# Nanobody substitutions against a bacterial thioredoxin-like protein

The target was a bacterial thioredoxin-like fold domain-containing protein.

Target sequence: MDIKILGPGCPKCHETEKVVREAVAEAGADAAVEKVTDVMQIAGYGVFGTPAVVIDGAVKCVGKVPKKDEVITWLKK

Starting nanobody, numbered sequentially along its chain: QVQLQESGGGLVQAGGSLRLSCAASGTDIIILLMGWYRQAPGKERELVASISIRGKEHYADSVKGRFTISRDNAKNTVYLQMNSLKPEDTAVYYCAVLVVYPADPSALNQYWGQGTQVTVSS

This is the structural model for those sequences.
Amino acid sequence: MDIKILGPGCPKCHETEKVVREAVAEAGADAAVEKVTDVMQIAGYGVFGTPAVVIDGAVKCVGKVPKKDEVITWLKK
Amino acid sequence: QVQLQESGGGLVQAGGSLRLSCAASGTDIIILLMGWYRQAPGKERELVASISIRGKEHYADSVKGRFTISRDNAKNTVYLQMNSLKPEDTAVYYCAVLVVYPADPSALNQYWGQGTQVTVSS
Repeated sequence: MDIKILGPGCPKCHETEKVVREAVAEAGADAAVEKVTDVMQIAGYGVFGTPAVVIDGAVKCVGKVPKKDEVITWLKK
Repeated sequence: QVQLQESGGGLVQAGGSLRLSCAASGTDIIILLMGWYRQAPGKERELVASISIRGKEHYADSVKGRFTISRDNAKNTVYLQMNSLKPEDTAVYYCAVLVVYPADPSALNQYWGQGTQVTVSS
């Protein structure tokens, strides 16, 4: 499972990373979590806001910090 | 501060074509991504197409093969060529841009147009 966290380093972006990593640990998921901070690369995902969470190429949220429970739900797919 | 000027909407018969344009203006900006969302009555706003500053394109499955997005970076203008239009394409189309100011490269700013009506009659 490949998880990308898109954001150039804003406070919401840091909080999103924390929530996602906690959710992965709590769910016991086998996931690689990577931050994407380069704005040119972020734009290449076609998202009009940050933070954004992309799981296995599918955009899960844009422009908000997700709830840990939401992330756990995405990981159980 | 970014301003968006949309044009090109209107009424067209099914099977017809329209070309939407959106020109973005602002001081000391880099427009990383430009594109279009649409919203039909009673439906949620959905992404139609986007194109990055490096030319990477994305399309909704419902428009692939019929719509083509392009941008002119010298004019900060995005175009959506809509061919083989269907009544289900009827919606308000909103221009969207993602902008970075070089003075604060850690902040990405989203701007939306006011929307332009596209109506496809049978």

The target site comprised helical residues V39, M40 and I42 to Y45, and loop residues P8 and G46 to T50. All structures and outcomes were computed, not measured in a laboratory. Each mutant was built from the running best, initially the starting nanobody, and compared with it.

## S52T + K56R + A103D + S106H

This mutant appeared to compromise predicted binding. In CDR2, S52 and K56 had rested against target A43 and G44, which their replacements only grazed. The CDR3 substitutions added no contacts. Binder H58 lost target Y45, and looser CDR2 packing may have outweighed gains by binder L32 and L108.

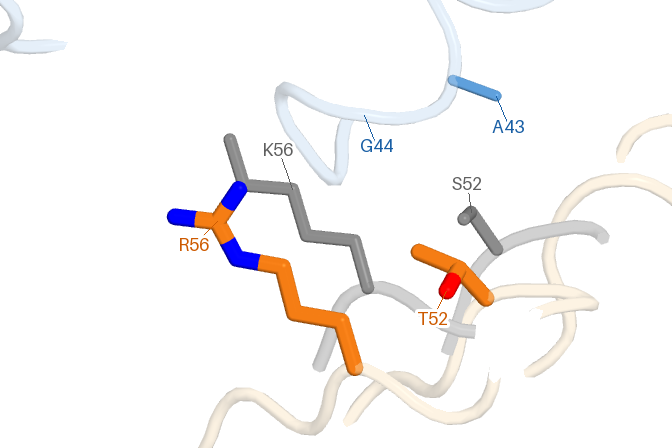
S52T and K56R at target A43 and G44, with old side chains gray, new ones orange and target residues blue. The close-ups each come from a single predicted structure, whose polar contacts are dashed; the text goes by what most predictions agree on, which may be fewer bonds.

## L33I + S50D + V97E + L108I

These substitutions made the nanobody bind far worse in the prediction, with no reliable placement on the target. L33, in CDR1, had covered target A43 and G46 to F48. S50D and V97E put acids near that phenylalanine, where burying charge would probably be costly.

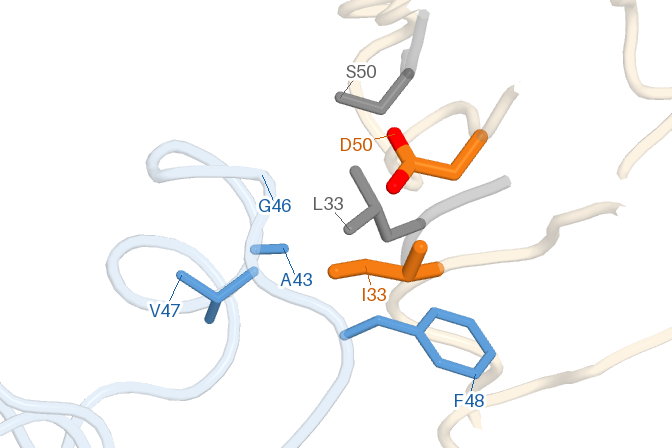
L33I and S50D at target A43 and G46 to F48.

## L33Y + R54K + S106R + L108W

For predicted binding, this combination was severely harmful, and the complex became uncertain. Aromatic rings replaced two interface leucines, L33 and CDR3 L108, which had touched target P8 and V39. Crowding was a possible cause.

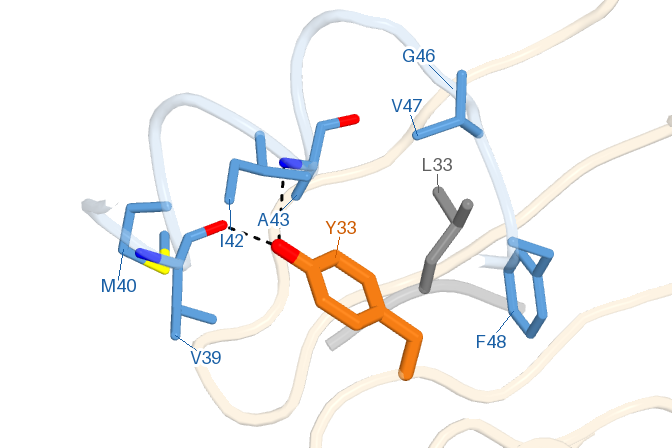
L33Y with target V39, M40, I42, A43 and G46 to F48.

## L32I + S50T + H58S + L98I

In silico, affinity declined sharply, and no dependable pose emerged. L32 had contacted target V39 and M40, while S50 and L98 met target F48. All three became beta-branched, possibly altering their fit. H58S also removed the imidazole from a residue that had hydrogen-bonded to the target G44 backbone.

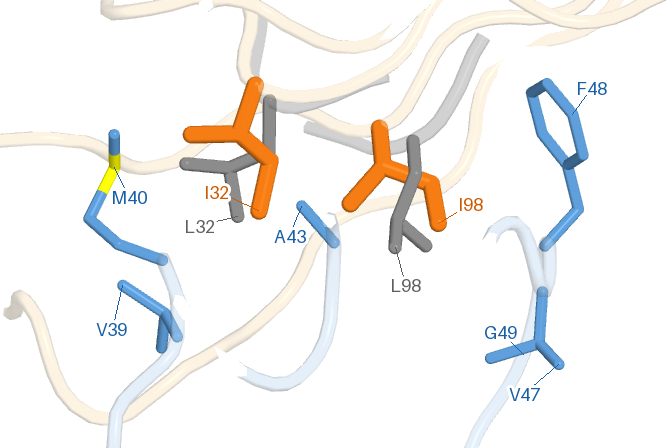
L32I and L98I with target V39, M40, A43 and V47 to G49.

## L32I + I53N + L98I + Q110E

Predicted binding worsened greatly, leaving the pose unresolved. Besides the repeated isoleucine substitutions, I53N put a polar group by target M40. Q110E replaced an amide that had hydrogen-bonded to the target F48 backbone with a carboxylate, which cannot normally donate such a bond.

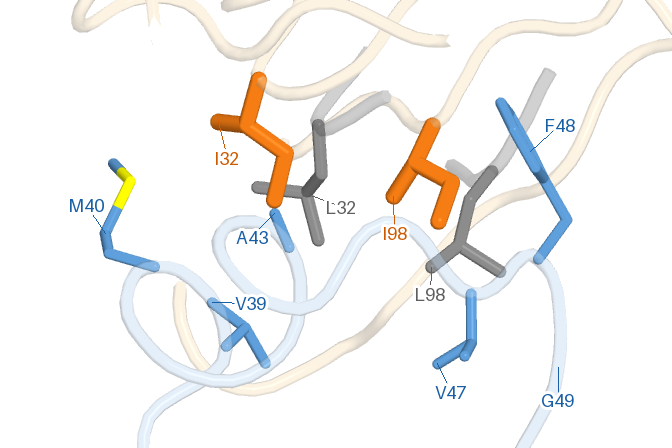
L32I and L98I beside target V39, M40, A43 and V47 to G49.

## R54L + A96V + S106H + Q110S

This mutant appeared to boost predicted binding greatly and became the running best. V96 kept alanine's contact with target F48 while offering more nonpolar surface, and H106 gained a hydrogen bond to the target P8 backbone. However, L54 loosened from target M40, and S110 lacked glutamine's bond to target F48. No single substitution could be credited, and S106H had also occurred in the first mutant without forming its bond.

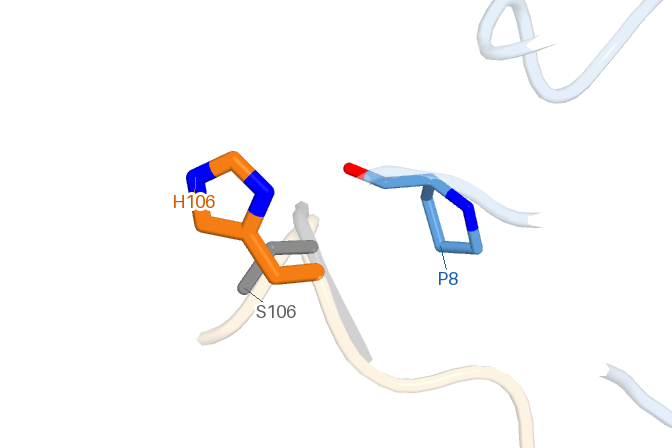
S106H beside target P8.

## L32V + L33Y + L98R + S110T

These substitutions made modelled binding much worse, with no trustworthy complex. L32V shortened a side chain lying on target V39 and M40. L33Y added bulk and L98R added charge near target F48, either of which may have disrupted its packing.

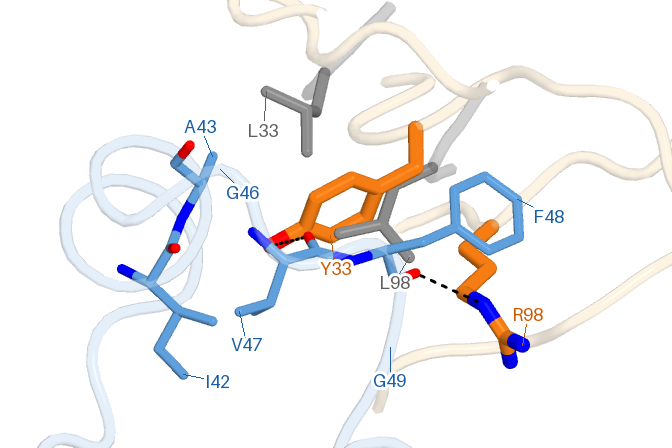
L33Y and L98R with target I42, A43 and G46 to G49.

## L33Y + I53M + H58N + H106Y

This set was very harmful to expected binding, and the pose was again indeterminate. It replaced both histidines that had bonded to the target backbone, at G44 and P8, and altered I53 beside target M40. The recurrence of L33Y suggested, without proving, that tyrosine fitted poorly there.

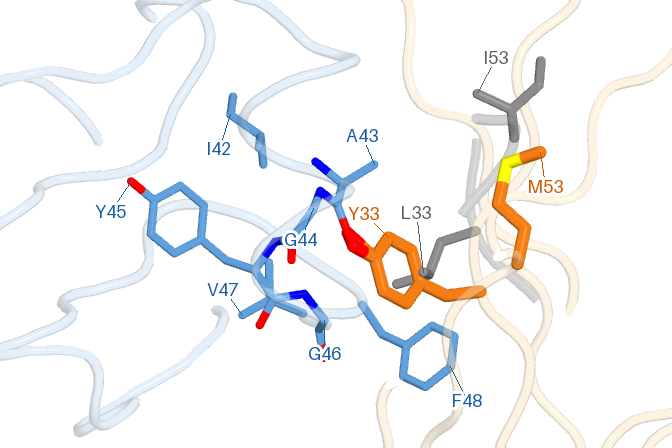
L33Y and I53M with target I42 to F48.

## M34K + S52Y + H58R + V100T

In silico, affinity improved, and this mutant became the running best. Where serine had met only target A43, Y52 covered A43 and G44 and hydrogen-bonded to the target M40 backbone. R58 preserved histidine's contacts with target G44 to G46, T100 newly reached target V39, and K34 remained peripheral.

Binder L32 and L98 gained target A43, and L108 gained target I42. Binder L33 lost target A43, K56 lost target G44, and H106 lost its hydrogen bond. Broader coverage of the helix plausibly outweighed these losses.

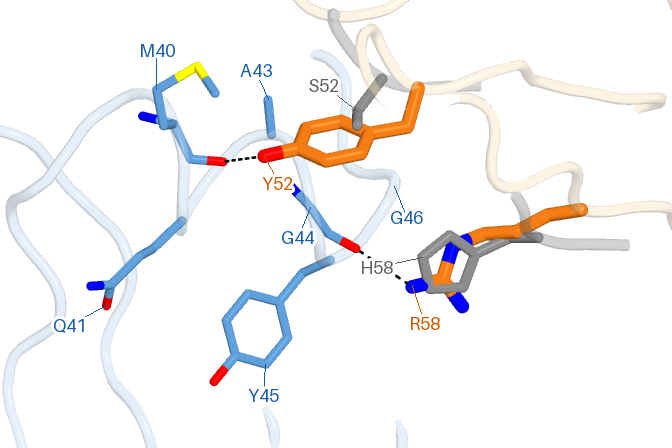
H58R and S52Y with target M40, Q41 and A43 to G46.

## G35V + Y52Q + R58K + V96F

Predicted binding worsened markedly, and no credible pose was found. Y52Q removed the ring from the target helix, and R58K removed the guanidinium near target G44. G35V and V96F both added volume around target F48, perhaps overfilling the space.

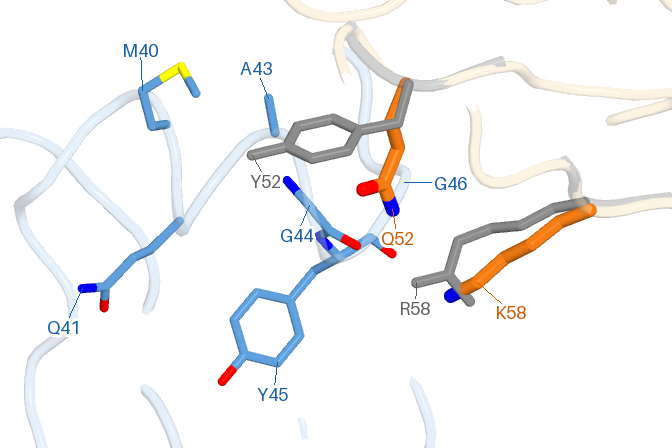
Y52Q and R58K, superimposed on the earlier design's pose, with target M40, Q41 and A43 to G46.

## G35Y + Y52D + V97T + L98Y

This mutant appeared to compromise predicted binding severely, leaving the nanobody's position uncertain. Two tyrosines replaced smaller residues bordering target F48 and may have competed with it for room. Y52D exchanged the ring on the helix for a short acid.

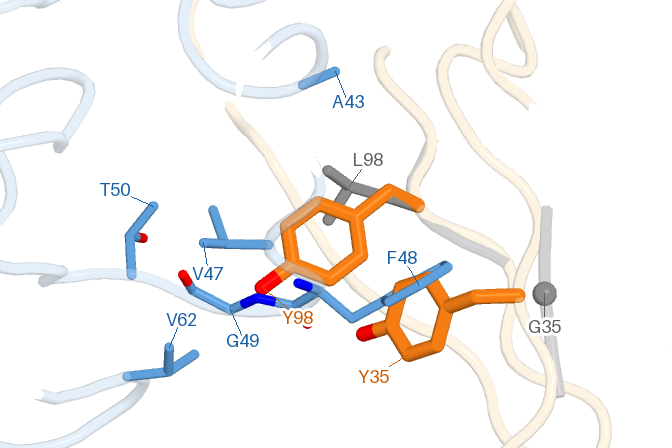
L98Y and G35Y, superimposed on the earlier design's pose, with target A43, V47 to T50 and V62.

## L32I + Y52P + L98I + L108G

These substitutions made the nanobody bind far worse in the model, although a pose persisted. I32 kept leucine's contacts, but P52 retained only target G44, I98 lost target A43, and G108 lost target I42 and scarcely reached V39. Binder R58 lost its hydrogen bond and T100 left target V39. Although binder L33 regained target A43, thinner helix coverage probably explained the decline.

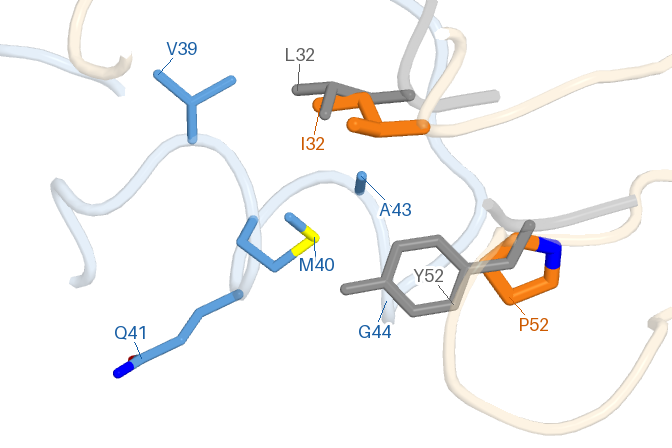
L32I and Y52P with target V39 to Q41, A43 and G44.

## K34M + Y52D + V96A + S110P

For predicted binding, this combination was highly harmful. D52 lost tyrosine's hydrogen bond and only brushed target A43 and G44. In the running best, S110 hydrogen-bonded to the target F48 backbone, and proline, which has no donor, lost that bond. A96 still touched target F48, while M34 stayed marginal.

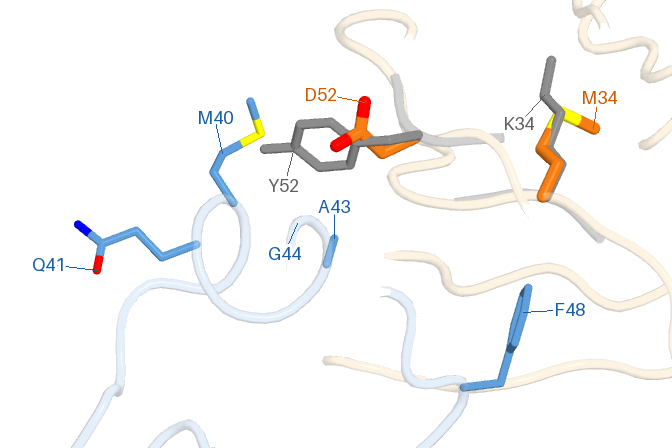
Y52D and K34M with target M40, Q41, A43, G44 and F48.

## L32M + L33I + S50V + Y52Q

In silico, affinity fell steeply, with no convincing complex. L32 and Y52 had covered the target helix, while L33 and S50 met target F48. Reshaping both patches at once may have left neither able to anchor the nanobody.

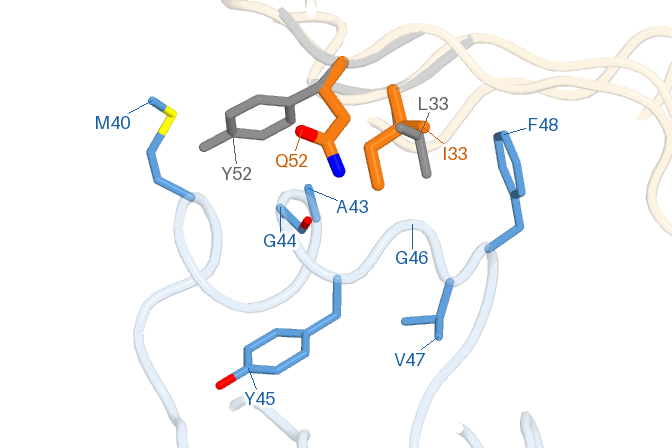
L33I and Y52Q, superimposed on the earlier design's pose, with target M40 and A43 to F48.

## K34M + Y52D + P102L + N109Y

Predicted binding worsened. D52 again gave up tyrosine's bond and close packing, and binder L32, R58 and T100 each lost a contact. M34 remained marginal, and positions 102 and 109 stayed off the interface. The decline was milder than with V96A + S110P on the same K34M + Y52D background, consistent with a contribution from V96, S110 or both.

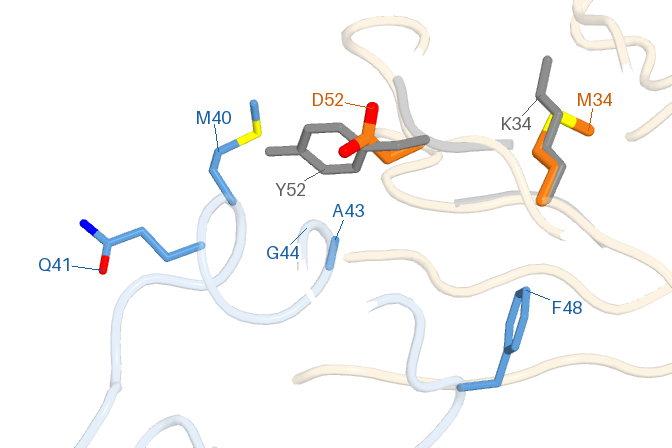
Y52D and K34M beside target M40, Q41, A43, G44 and F48.

## V96L + T100Y + H106I + S110Y

This mutant appeared to weaken predicted binding drastically and gave no reliable pose. Larger residues replaced V96 and S110 at target F48, and T100 at target V39, so CDR3 may have become too bulky to seat.

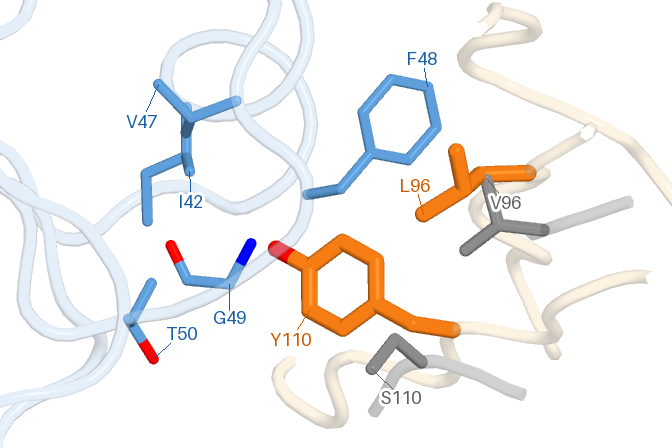
S110Y and V96L with target I42 and V47 to T50.

## R58E + V97T + L98K + L108M

These substitutions made expected binding far worse and left the pose in doubt. R58E replaced a hydrogen-bond donor near the target G44 backbone with an acid. L98K put charge against target A43 and F48, a likely penalty, while L108M altered a residue touching target V39 and I42.

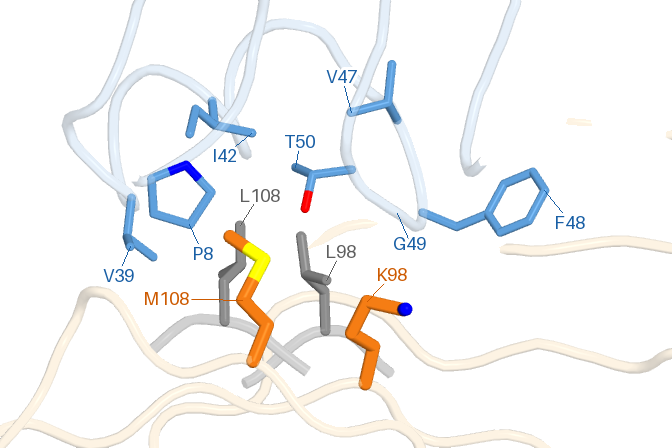
L108M and L98K with target P8, V39, I42 and V47 to T50.

## The final design

The best design carried R54L + A96V + S106H + Q110S and M34K + S52Y + H58R + V100T. It was predicted to bind far better than the starting nanobody, with a confidently modelled interface.

Final sequence: QVQLQESGGGLVQAGGSLRLSCAASGTDIIILLKGWYRQAPGKERELVASIYILGKERYADSVKGRFTISRDNAKNTVYLQMNSLKPEDTAVYYCVVLVTYPADPHALNSYWGQGTQVTVSS

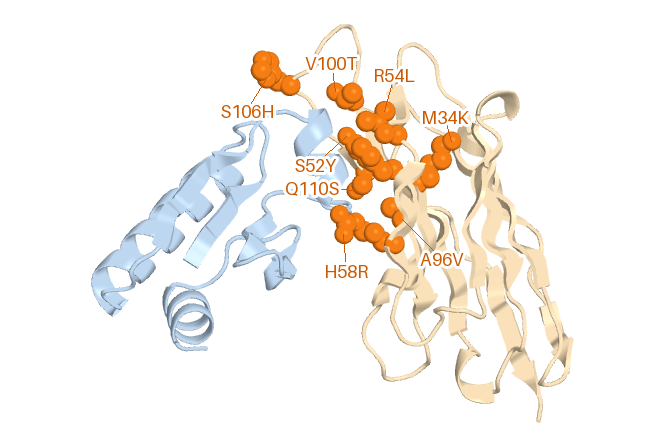
The final complex, with the target pale blue, the binder pale orange and side chains differing from the start as orange spheres.

## What the target wanted from a binder

The predictions favored a close, largely nonpolar enclosure for target F48, formed by binder L33, S50, V96, L98 and framework Y37 and L47. On the target helix, they favored aliphatic L32, I53 and L108, a compact T100, and tyrosine at binder position 52. The hydrogen bonds went to the target backbone: Y52 to M40, R58 (or earlier H58) to G44, and S110 to F48.

The predictions argued against placing charge or large rings around target F48, and against trading Y52 for aspartate, glutamine or proline. Every mutant that replaced binder L32, L33 or L98 fared far worse, even with isoleucine. Because substitutions always came in groups, these preferences remained inferences.